# Fitting a nanobody to the helices and loops of an acyl carrier protein

The site on this acyl carrier protein from Henriciella sp. mixes acidic side chains, neutral polar groups and hydrophobic patches across helices and loops. A binder has to cover that surface while replacing the hydrogen bonds that its polar groups would otherwise make with water.

The target sequence is: MIGNQENTAEQDSSTVTSLEIGVQIKQFVLERFPAFVGTSLDATTPLLEDGEIDSLGAIELVNFLEESFDIEMEDKDFVPENLETISALSELVISKLDK

The starting nanobody is: QVQLVESGGGLVQAGGSLRLSCAASGSTSSIINMGWYRQAPGKERELVAAINLRTGSTYYADSVKGRFTISRDNAKNTVYLQMNSLKPEDTAVYYCAALRARSRLKYWGQGTQVTVSS

Predicted starting complex, target first:
């Protein structure tokens, strides 16, 4: 397949995954919210339940995402389902990357 | 389009060091993240280290923390991976990758072989 070879040879690419975004988010969470250090923090750990991330922390998390991934969050994005876990945050970021 | 070219791989004894380079060209102004992946024979490609080009924040896989350092040269759209205290387990093809703003596509270089002998 001649055309297939040309596209592959000049640009080799794949789609970014939720996991790849999530590792950056996890690092930020551990740096900003030390209460998670030493816990079994993973992609599904509830971030909001015990108050470790308060209103200011949530704003800081959003600013981190916007700055790190060059995306713009809208007011409608700020629902618990989007902010509850690293996995949810990663999917939210990915949804903003595809423009 | 973004093109990535890796260099700096080779054969080195365990305990030694190598420095990999990845130069980006093409539509590079929107690159927001660059990193290094590696793939050993029969294994899946895994993320080793990354740097966010907007913030300077870095990530390292647990297996390389304290031994590998990722850095950047903003003027040349180039990132580096300094690999110290190399182990035979670090033997792999190392790939540079880049993520552009407003794109779910992650671009790959062709890879550079790193072989660590005991």
């Amino acid at each position: 397949m001649i055309g297939n070879q040309e596209n592959t040879a000049e640009q080799d690419s794949s789609t970014v995954t939720s996991l790849e975004i999530g590792v950056q988010i996890k690092q930020f969470v551990l740096e900003r919210f030390p209460a998670f250090v030493g816990t079994s923090l993973d992609a599904t750990t509830p971030l909001l339940e015990d108050g470790e991330i308060d209103s200011l922390g949530a704003i800081e998390l959003v600013n981190f995402l916007e700055e790190s991934f060059d995306i713009e969050m809208e007011d409608k994005d700020f629902v618990p389902e989007n902010l509850e876990t690293i996995s949810a945050l990663s999917e939210l970021v990915i949804s903003k990357l595809d423009k | 389009q973004v093109q990535l070219v890796e260099s700096g791989g080779g054969l080195v004894q365990a305990g030694g060091s190598l420095r990999l380079s990845c130069a980006a060209s093409g539509s590079t102004s929107s690159i927001i993240n660059m990193g290094w992946y590696r793939q050993a024979p029969g294994k899946e490609r895994e993320l080793v280290a990354a740097i966010n080009l907007r913030t300077g924040s870095t990530y390292y896989a647990d297996s390389v923390k304290g031994r590998f350092t990722i850095s950047r040269d903003n003027a040349k759209n180039t990132v580096y991976l300094q690999m110290n205290s190399l182990k035979p387990e670090d033997t792999a093809v190392y790939y540079c990758a880049a993520l552009r703003a407003r794109s779910r596509l992650k671009y790959w270089g062709q890879g550079t072989q790193v072989t660590v002998s005991s």

Numbering is sequential along each chain, with no antibody scheme applied. None of these binders has been made or assayed, so all structures and binding effects are predictions. Every substitution is in the nanobody, and each round is compared with the running best.

## Round 1: positions 105 and 106

Leucine 105 to glycine and lysine 106 to asparagine come together in CDR3. Leu105 grazes the target's Ser13 and Ser14, while Lys106 makes a backbone hydrogen bond with Ser14 and a salt bridge with Glu20. Predicted affinity falls, and no reliable pose emerges. Lost charge pairing or a floppier loop could be responsible.

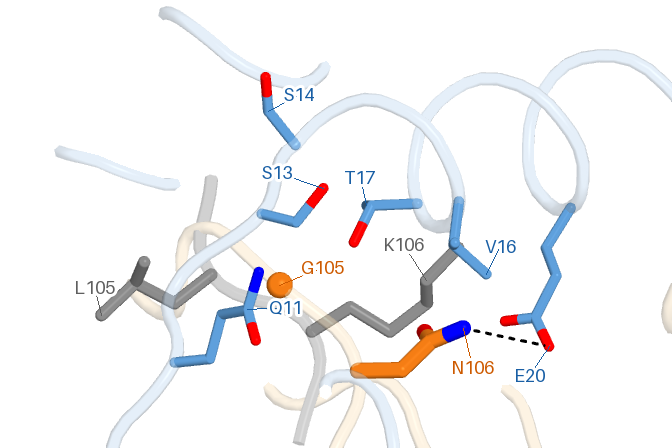
Leucine 105 to glycine and lysine 106 to asparagine near target Ser13, Ser14 and Glu20, with old side chains gray, new ones orange and target residues blue. Only one of the repeated predictions is pictured each time, with dashes for its possible hydrogen bonds; some don't hold up in repeat predictions, and the text doesn't count them.

## Round 2: position 54

Arginine 54 to lysine changes a CDR2 residue that forms a salt bridge with the target's Asp70 and hydrogen-bonds to the Glu67 backbone. This is predicted to weaken binding, and the pose is uncertain. Lysine keeps the charge, but may not reach both partners in this setting.

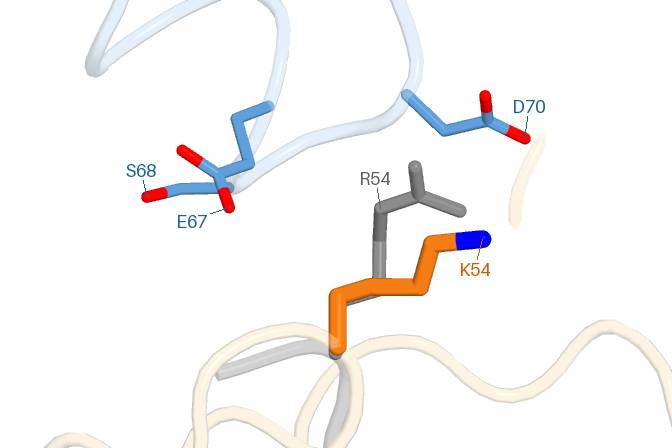
Arginine 54 to lysine beside target Glu67, Ser68 and Asp70.

## Round 3: position 105

Leucine 105 to glutamine puts an amide where the binder only brushes target Ser13 and Ser14. Predicted binding is essentially unchanged, as might suit a peripheral position, though the model gives no dependable pose. The starting design remains the running best.

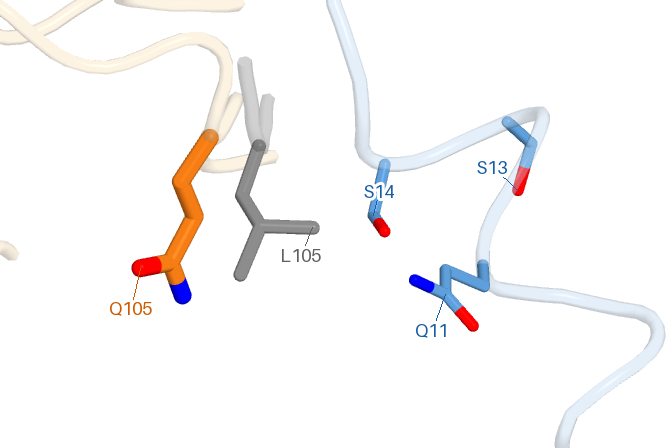
Leucine 105 to glutamine near target Gln11, Ser13 and Ser14.

## Round 4: positions 52 and 102

Asparagine 52 to phenylalanine in CDR2 is paired with arginine 102 to glycine in CDR3. Asn52 touches target Ser68 and hydrogen-bonds to its backbone, and Arg102 rests against Lys99. Predicted binding is reduced. With two changes and no trustworthy pose, neither can be blamed individually.

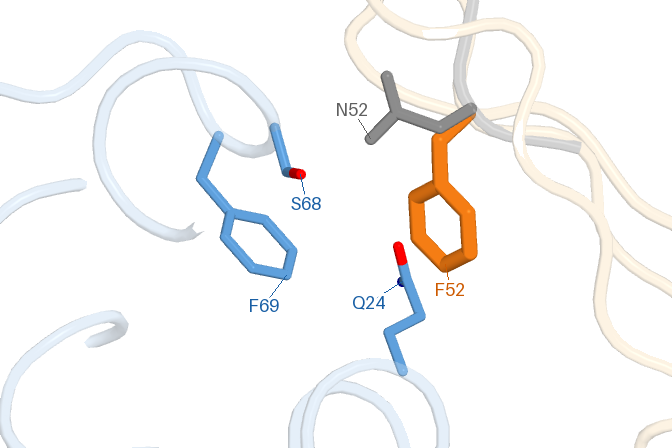
Asparagine 52 to phenylalanine, overlaid on the earlier pose, with target Gln24, Ser68 and Phe69.

## Round 5: positions 102 and 105

Arginine 102 to valine and leucine 105 to valine replace residues lying against target Lys99 and lightly touching Ser13 and Ser14, respectively. The pair is predicted to be damaging, and its placement is unresolved. Two beta-branched residues may restrict the shape of CDR3.

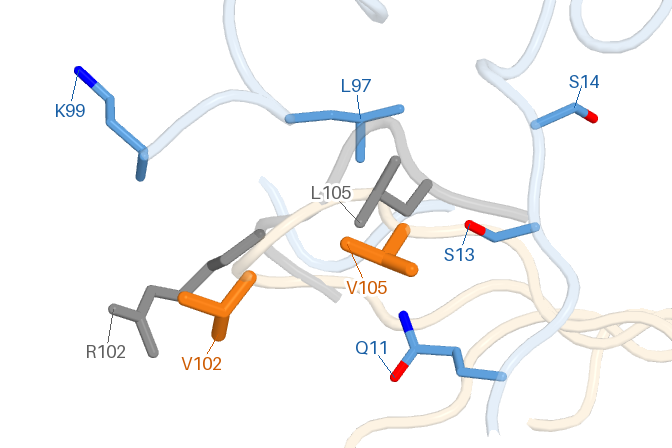
Arginine 102 to valine and leucine 105 to valine, overlaid on the earlier pose, with target Ser13, Ser14 and Lys99.

## Round 6: position 33

Asparagine 33 to glutamine lengthens a CDR1 side chain that hydrogen-bonds to target Gln24. Predicted affinity rises sharply, making this the running best. Gln33 keeps that bond and adds one to the target's Ser68 backbone, so the extra reach probably helps.

The surroundings shift too. Binder Tyr59 gains contact with Gln24, the Tyr60 backbone bonds to Gln27, and Leu99 replaces Ile32 against Phe69, while Arg54 loses its bond to Glu67.

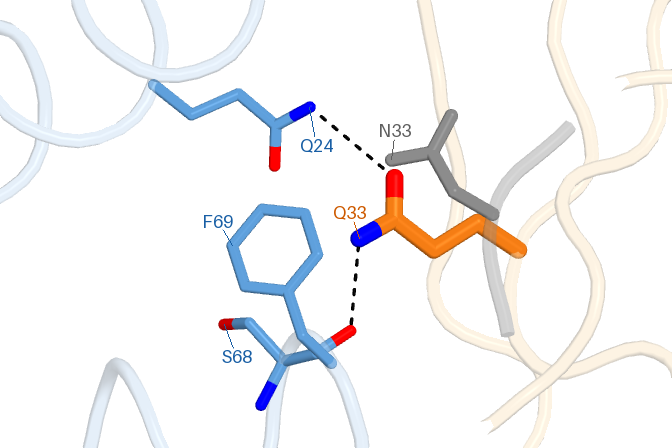
Asparagine 33 to glutamine among target Gln24, Ser68 and Phe69.

## Round 7: position 52

Asparagine 52 to phenylalanine returns on its own, replacing an amide that now bonds to the target backbone at Glu67 and Ser68. It is predicted to strengthen binding and is carried forward. The ring lies against target Ser68 and Phe69, binder Ile32 regains Phe69, and Leu47 meets Gln24.

Burying hydrophobic surface apparently outweighs the lost hydrogen bonds. Round 4 both lacked Gln33 and included Gly102, and either could explain the contrast.

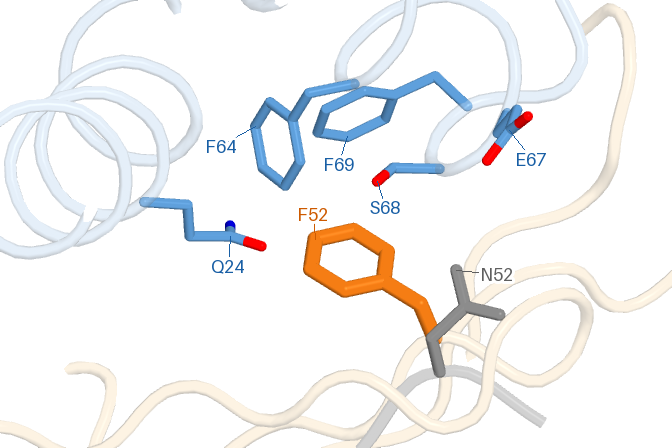
Asparagine 52 to phenylalanine with target Gln24, Phe64, Ser68 and Phe69.

## Round 8: position 59

Tyrosine 59 to leucine removes a CDR2 ring that lies across the target helix at Val23, Gln24 and Gln27. Predicted affinity falls steeply, with no convincing pose. Leucine is hydrophobic, but probably cannot reproduce that broad, flat contact.

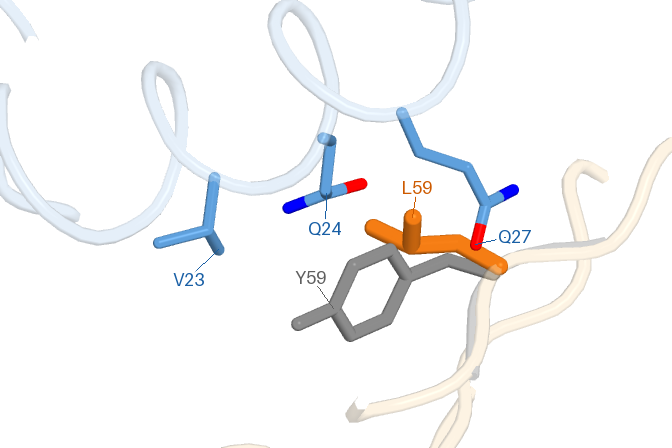
Tyrosine 59 to leucine, overlaid on the earlier pose, with target Val23, Gln24 and Gln27.

## Round 9: position 59

Tyrosine 59 to valine puts a smaller residue against the same three target residues. Predicted binding is greatly reduced. Val59 touches Gln24 and Gln27 but misses Val23, and binder Leu47 loses Gln24. Although Phe52 picks up target Phe64, that seems not to make up for the thinner coverage.

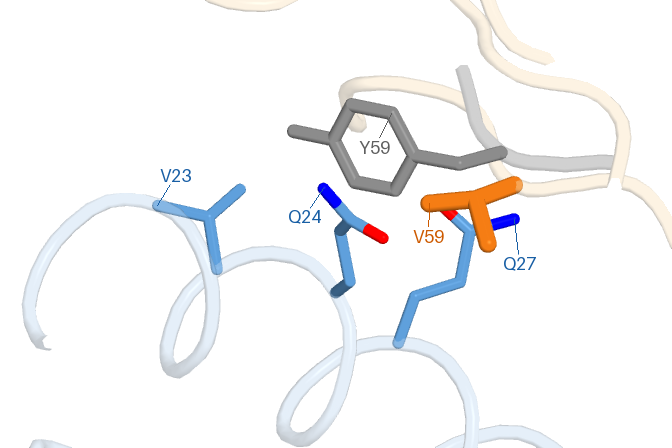
Tyrosine 59 to valine facing target Val23, Gln24 and Gln27.

## Round 10: positions 102 and 104

Arginine 102 to alanine accompanies arginine 104 to tyrosine. Arg102 currently forms a salt bridge with target Asp70, while Arg104 pairs with Asp98, touches Val16 and Ile94, and bonds to the Val16 backbone. Together they are predicted to be very damaging, and the complex cannot be placed reliably. Removing two positive charges from beside acidic groups is a plausible cause, but their shares are unknown.

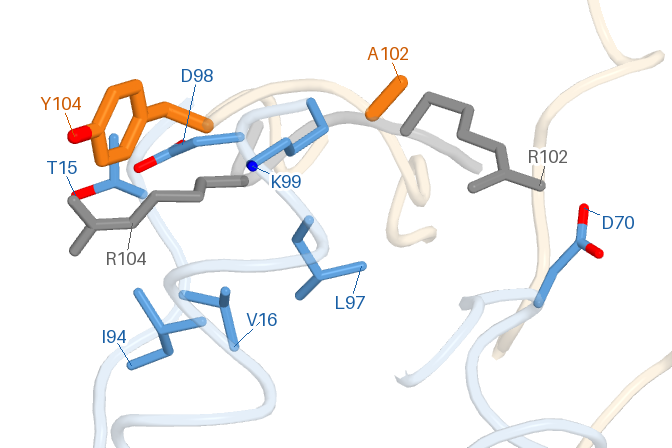
Arginine 102 to alanine and arginine 104 to tyrosine, overlaid on the earlier pose, with target Val16, Asp70, Ile94 and Asp98.

## Round 11: position 106

Lysine 106 to glutamate reverses the charge of the residue that pairs with target Glu20 and bonds through its backbone to Ser14. This is predicted to weaken binding severely. No clear pose is found, but repulsion from Glu20 is the likely reason.

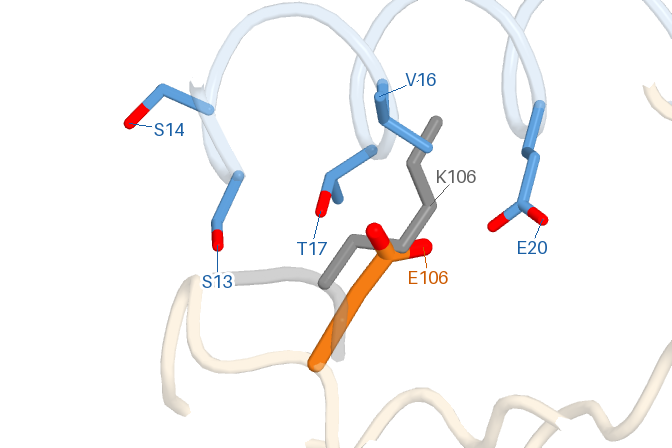
Lysine 106 to glutamate near target Ser14, Val16 and Glu20.

## Round 12: positions 54 and 105

Arginine 54 to lysine and leucine 105 to glutamine are now combined. Arg54 has its salt bridge with target Asp70, and Leu105 sits against Ser13. Predicted binding is improved, and both join the running best.

Lys54 pairs with target Glu67 instead, Gln105 skims Ser14, and Lys106 gains Thr15, while binder Trp108 loses Asp12 and Leu99 loses Phe69. Neither substitution helped alone in the starting design, so the gain may depend on their combination or on Gln33 and Phe52.

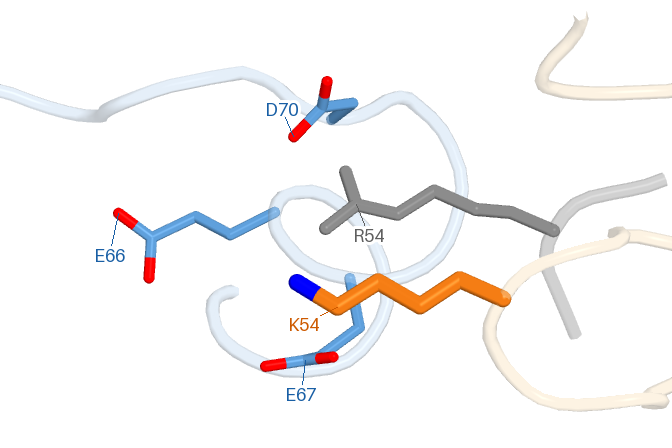
Arginine 54 to lysine with target Glu66, Glu67 and Asp70.

## Round 13: position 102

Arginine 102 to glutamate reverses a charge that by now only grazes target Leu97 and Lys99. It is predicted to be tolerated, but is not kept. Glu102 brushes Leu97, and binder Leu99 regains Phe69. The position appears peripheral in this design.

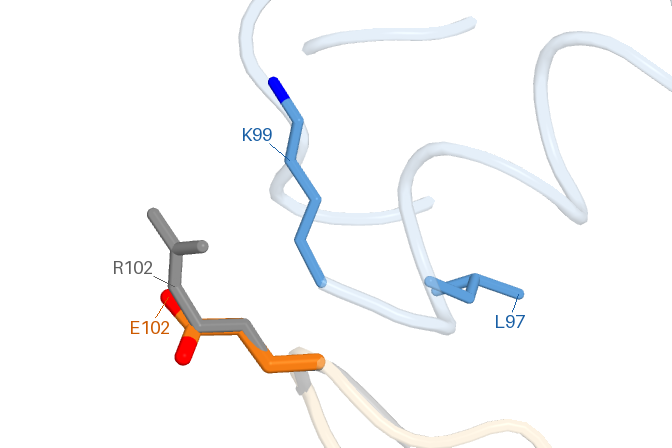
Arginine 102 to glutamate near target Leu97 and Lys99.

## Round 14: position 59

Tyrosine 59 to histidine places a different aromatic ring over target Val23, Gln24 and Gln27. Predicted affinity falls a long way, and the pose is ambiguous. Together with leucine and valine, this suggests that neither hydrophobicity nor a small ring replaces tyrosine's size and shape.

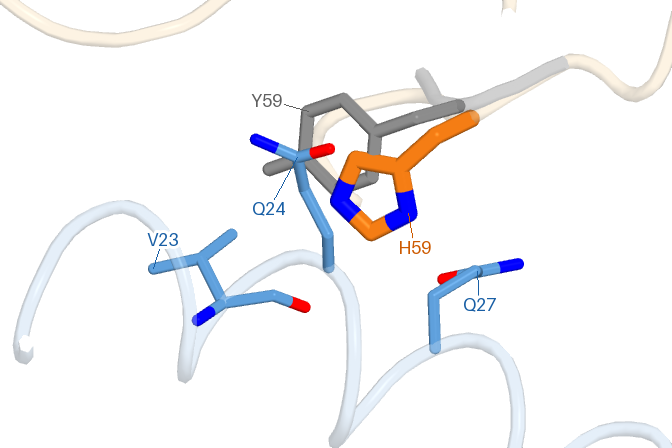
Tyrosine 59 to histidine facing target Val23, Gln24 and Gln27.

## Round 15: position 54

Lysine 54 to leucine exchanges the salt-bridge partner of target Glu67 for a hydrocarbon. Predicted binding is strongly reduced, leaving no credible pose. Leucine presumably has little to offer this acidic patch.

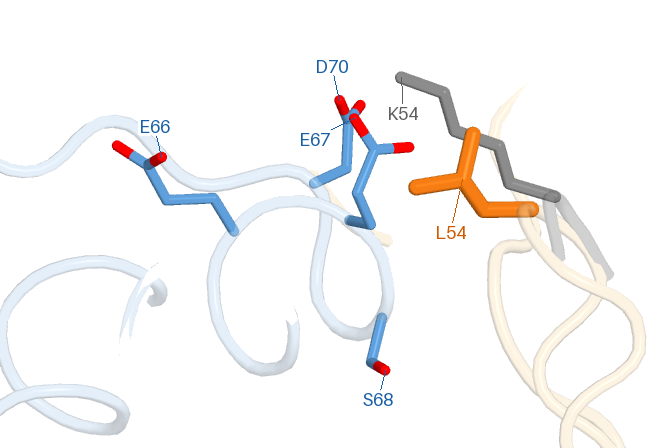
Lysine 54 to leucine, overlaid on the earlier pose, with target Glu66, Glu67 and Asp70.

## Round 16: positions 54 and 106

Lysine 54 to serine and lysine 106 to glutamine neutralize the partners of target Glu67 and Glu20, respectively. The pair is predicted to weaken binding markedly. Ser54 bonds to the Glu67 backbone and Gln106 keeps the backbone bond to Ser14, but both salt bridges disappear, as does the bond from binder Tyr37 to Glu20. Neutral hydrogen bonds seem a poor replacement, though the two effects cannot be separated.

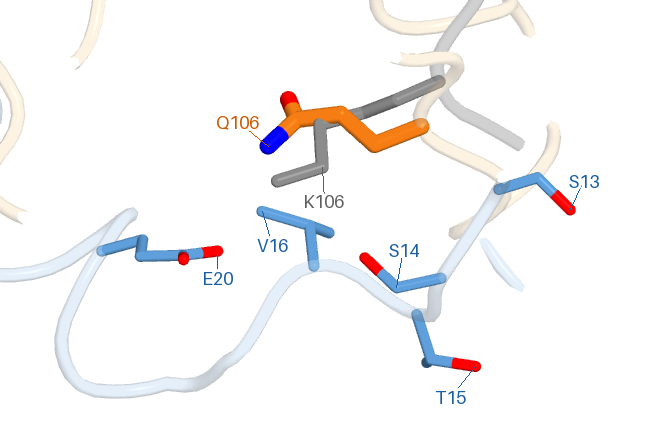
Lysine 106 to glutamine near target Ser14, Thr15, Val16 and Glu20.

## Round 17: position 106

Lysine 106 to aspartate shortens and makes acidic a side chain that runs along target Ser14, Thr15 and Val16 to Glu20. The change is predicted to be highly damaging, and the model settles on no firm pose. As with glutamate, like charges probably repel.

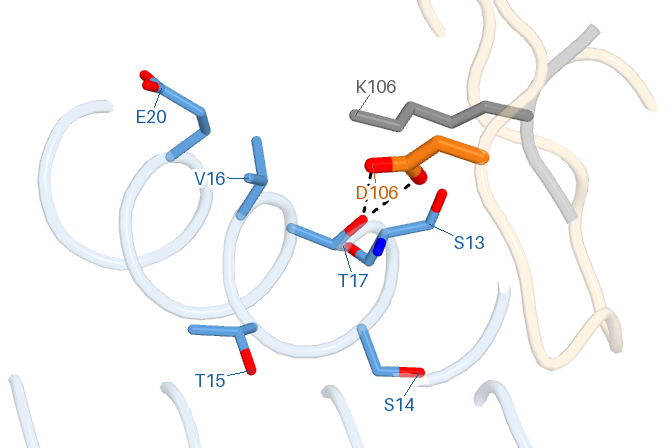
Lysine 106 to aspartate near target Ser14, Thr15, Val16 and Glu20.

## Round 18: position 52

Phenylalanine 52 to tyrosine adds a hydroxyl to a ring nestled among target Gln24, Phe64, Ser68 and Phe69. Predicted affinity falls substantially. Tyr52 hydrogen-bonds to Gln24 but loses both phenylalanines, and binder Tyr37 and Leu99 lose Glu20 and Val16, respectively. Accommodating the hydroxyl may pull the ring off its hydrophobic partners.

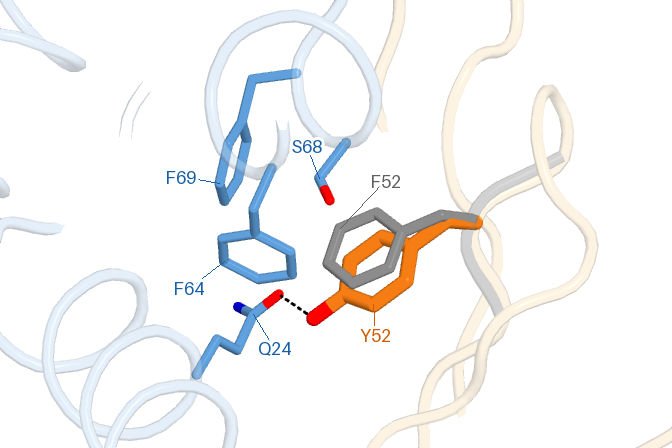
Phenylalanine 52 to tyrosine among target Gln24, Phe64, Ser68 and Phe69.

## What this target wants from a binder

The best design overall comes from round 12 and carries Gln33, Phe52, Lys54 and Gln105. Its predicted binding is much improved over the start, although the modelled interface is only moderately confident.

Its sequence is: QVQLVESGGGLVQAGGSLRLSCAASGSTSSIIQMGWYRQAPGKERELVAAIFLKTGSTYYADSVKGRFTISRDNAKNTVYLQMNSLKPEDTAVYYCAALRARSRQKYWGQGTQVTVSS

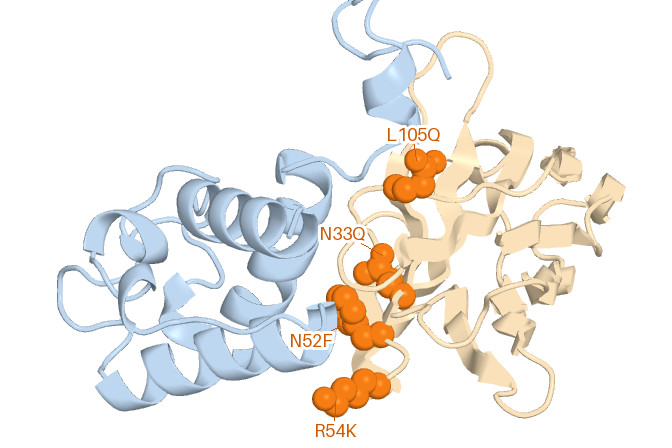
The final complex, with the target pale blue, the binder pale orange and side chains that differ from the start as orange spheres.

The predictions favor glutamine at binder position 33 to bond with target Gln24, phenylalanine at 52 against Phe64 and Phe69, and tyrosine at 59 across Val23, Gln24 and Gln27. Around these they favor positive charges, with Lys106 facing Glu20 and, in this design, Lys54 facing Glu67. Arg104 contacts target Val16, Ile94 and Asp98 and looks worth keeping, though it is never changed alone. Backbone bonds from CDR3 to target Ser14, Val16 and Leu97 help hold the modelled loop in place.

Binder positions 102 and 105 appear more forgiving, at least toward glutamate and glutamine, respectively. The predictions argue against an acid at 106, a hydrocarbon at 54, smaller residues at 59 and a hydroxyl on the ring at 52. They also suggest that a substitution rejected in one design can deserve another look once its neighbours have changed.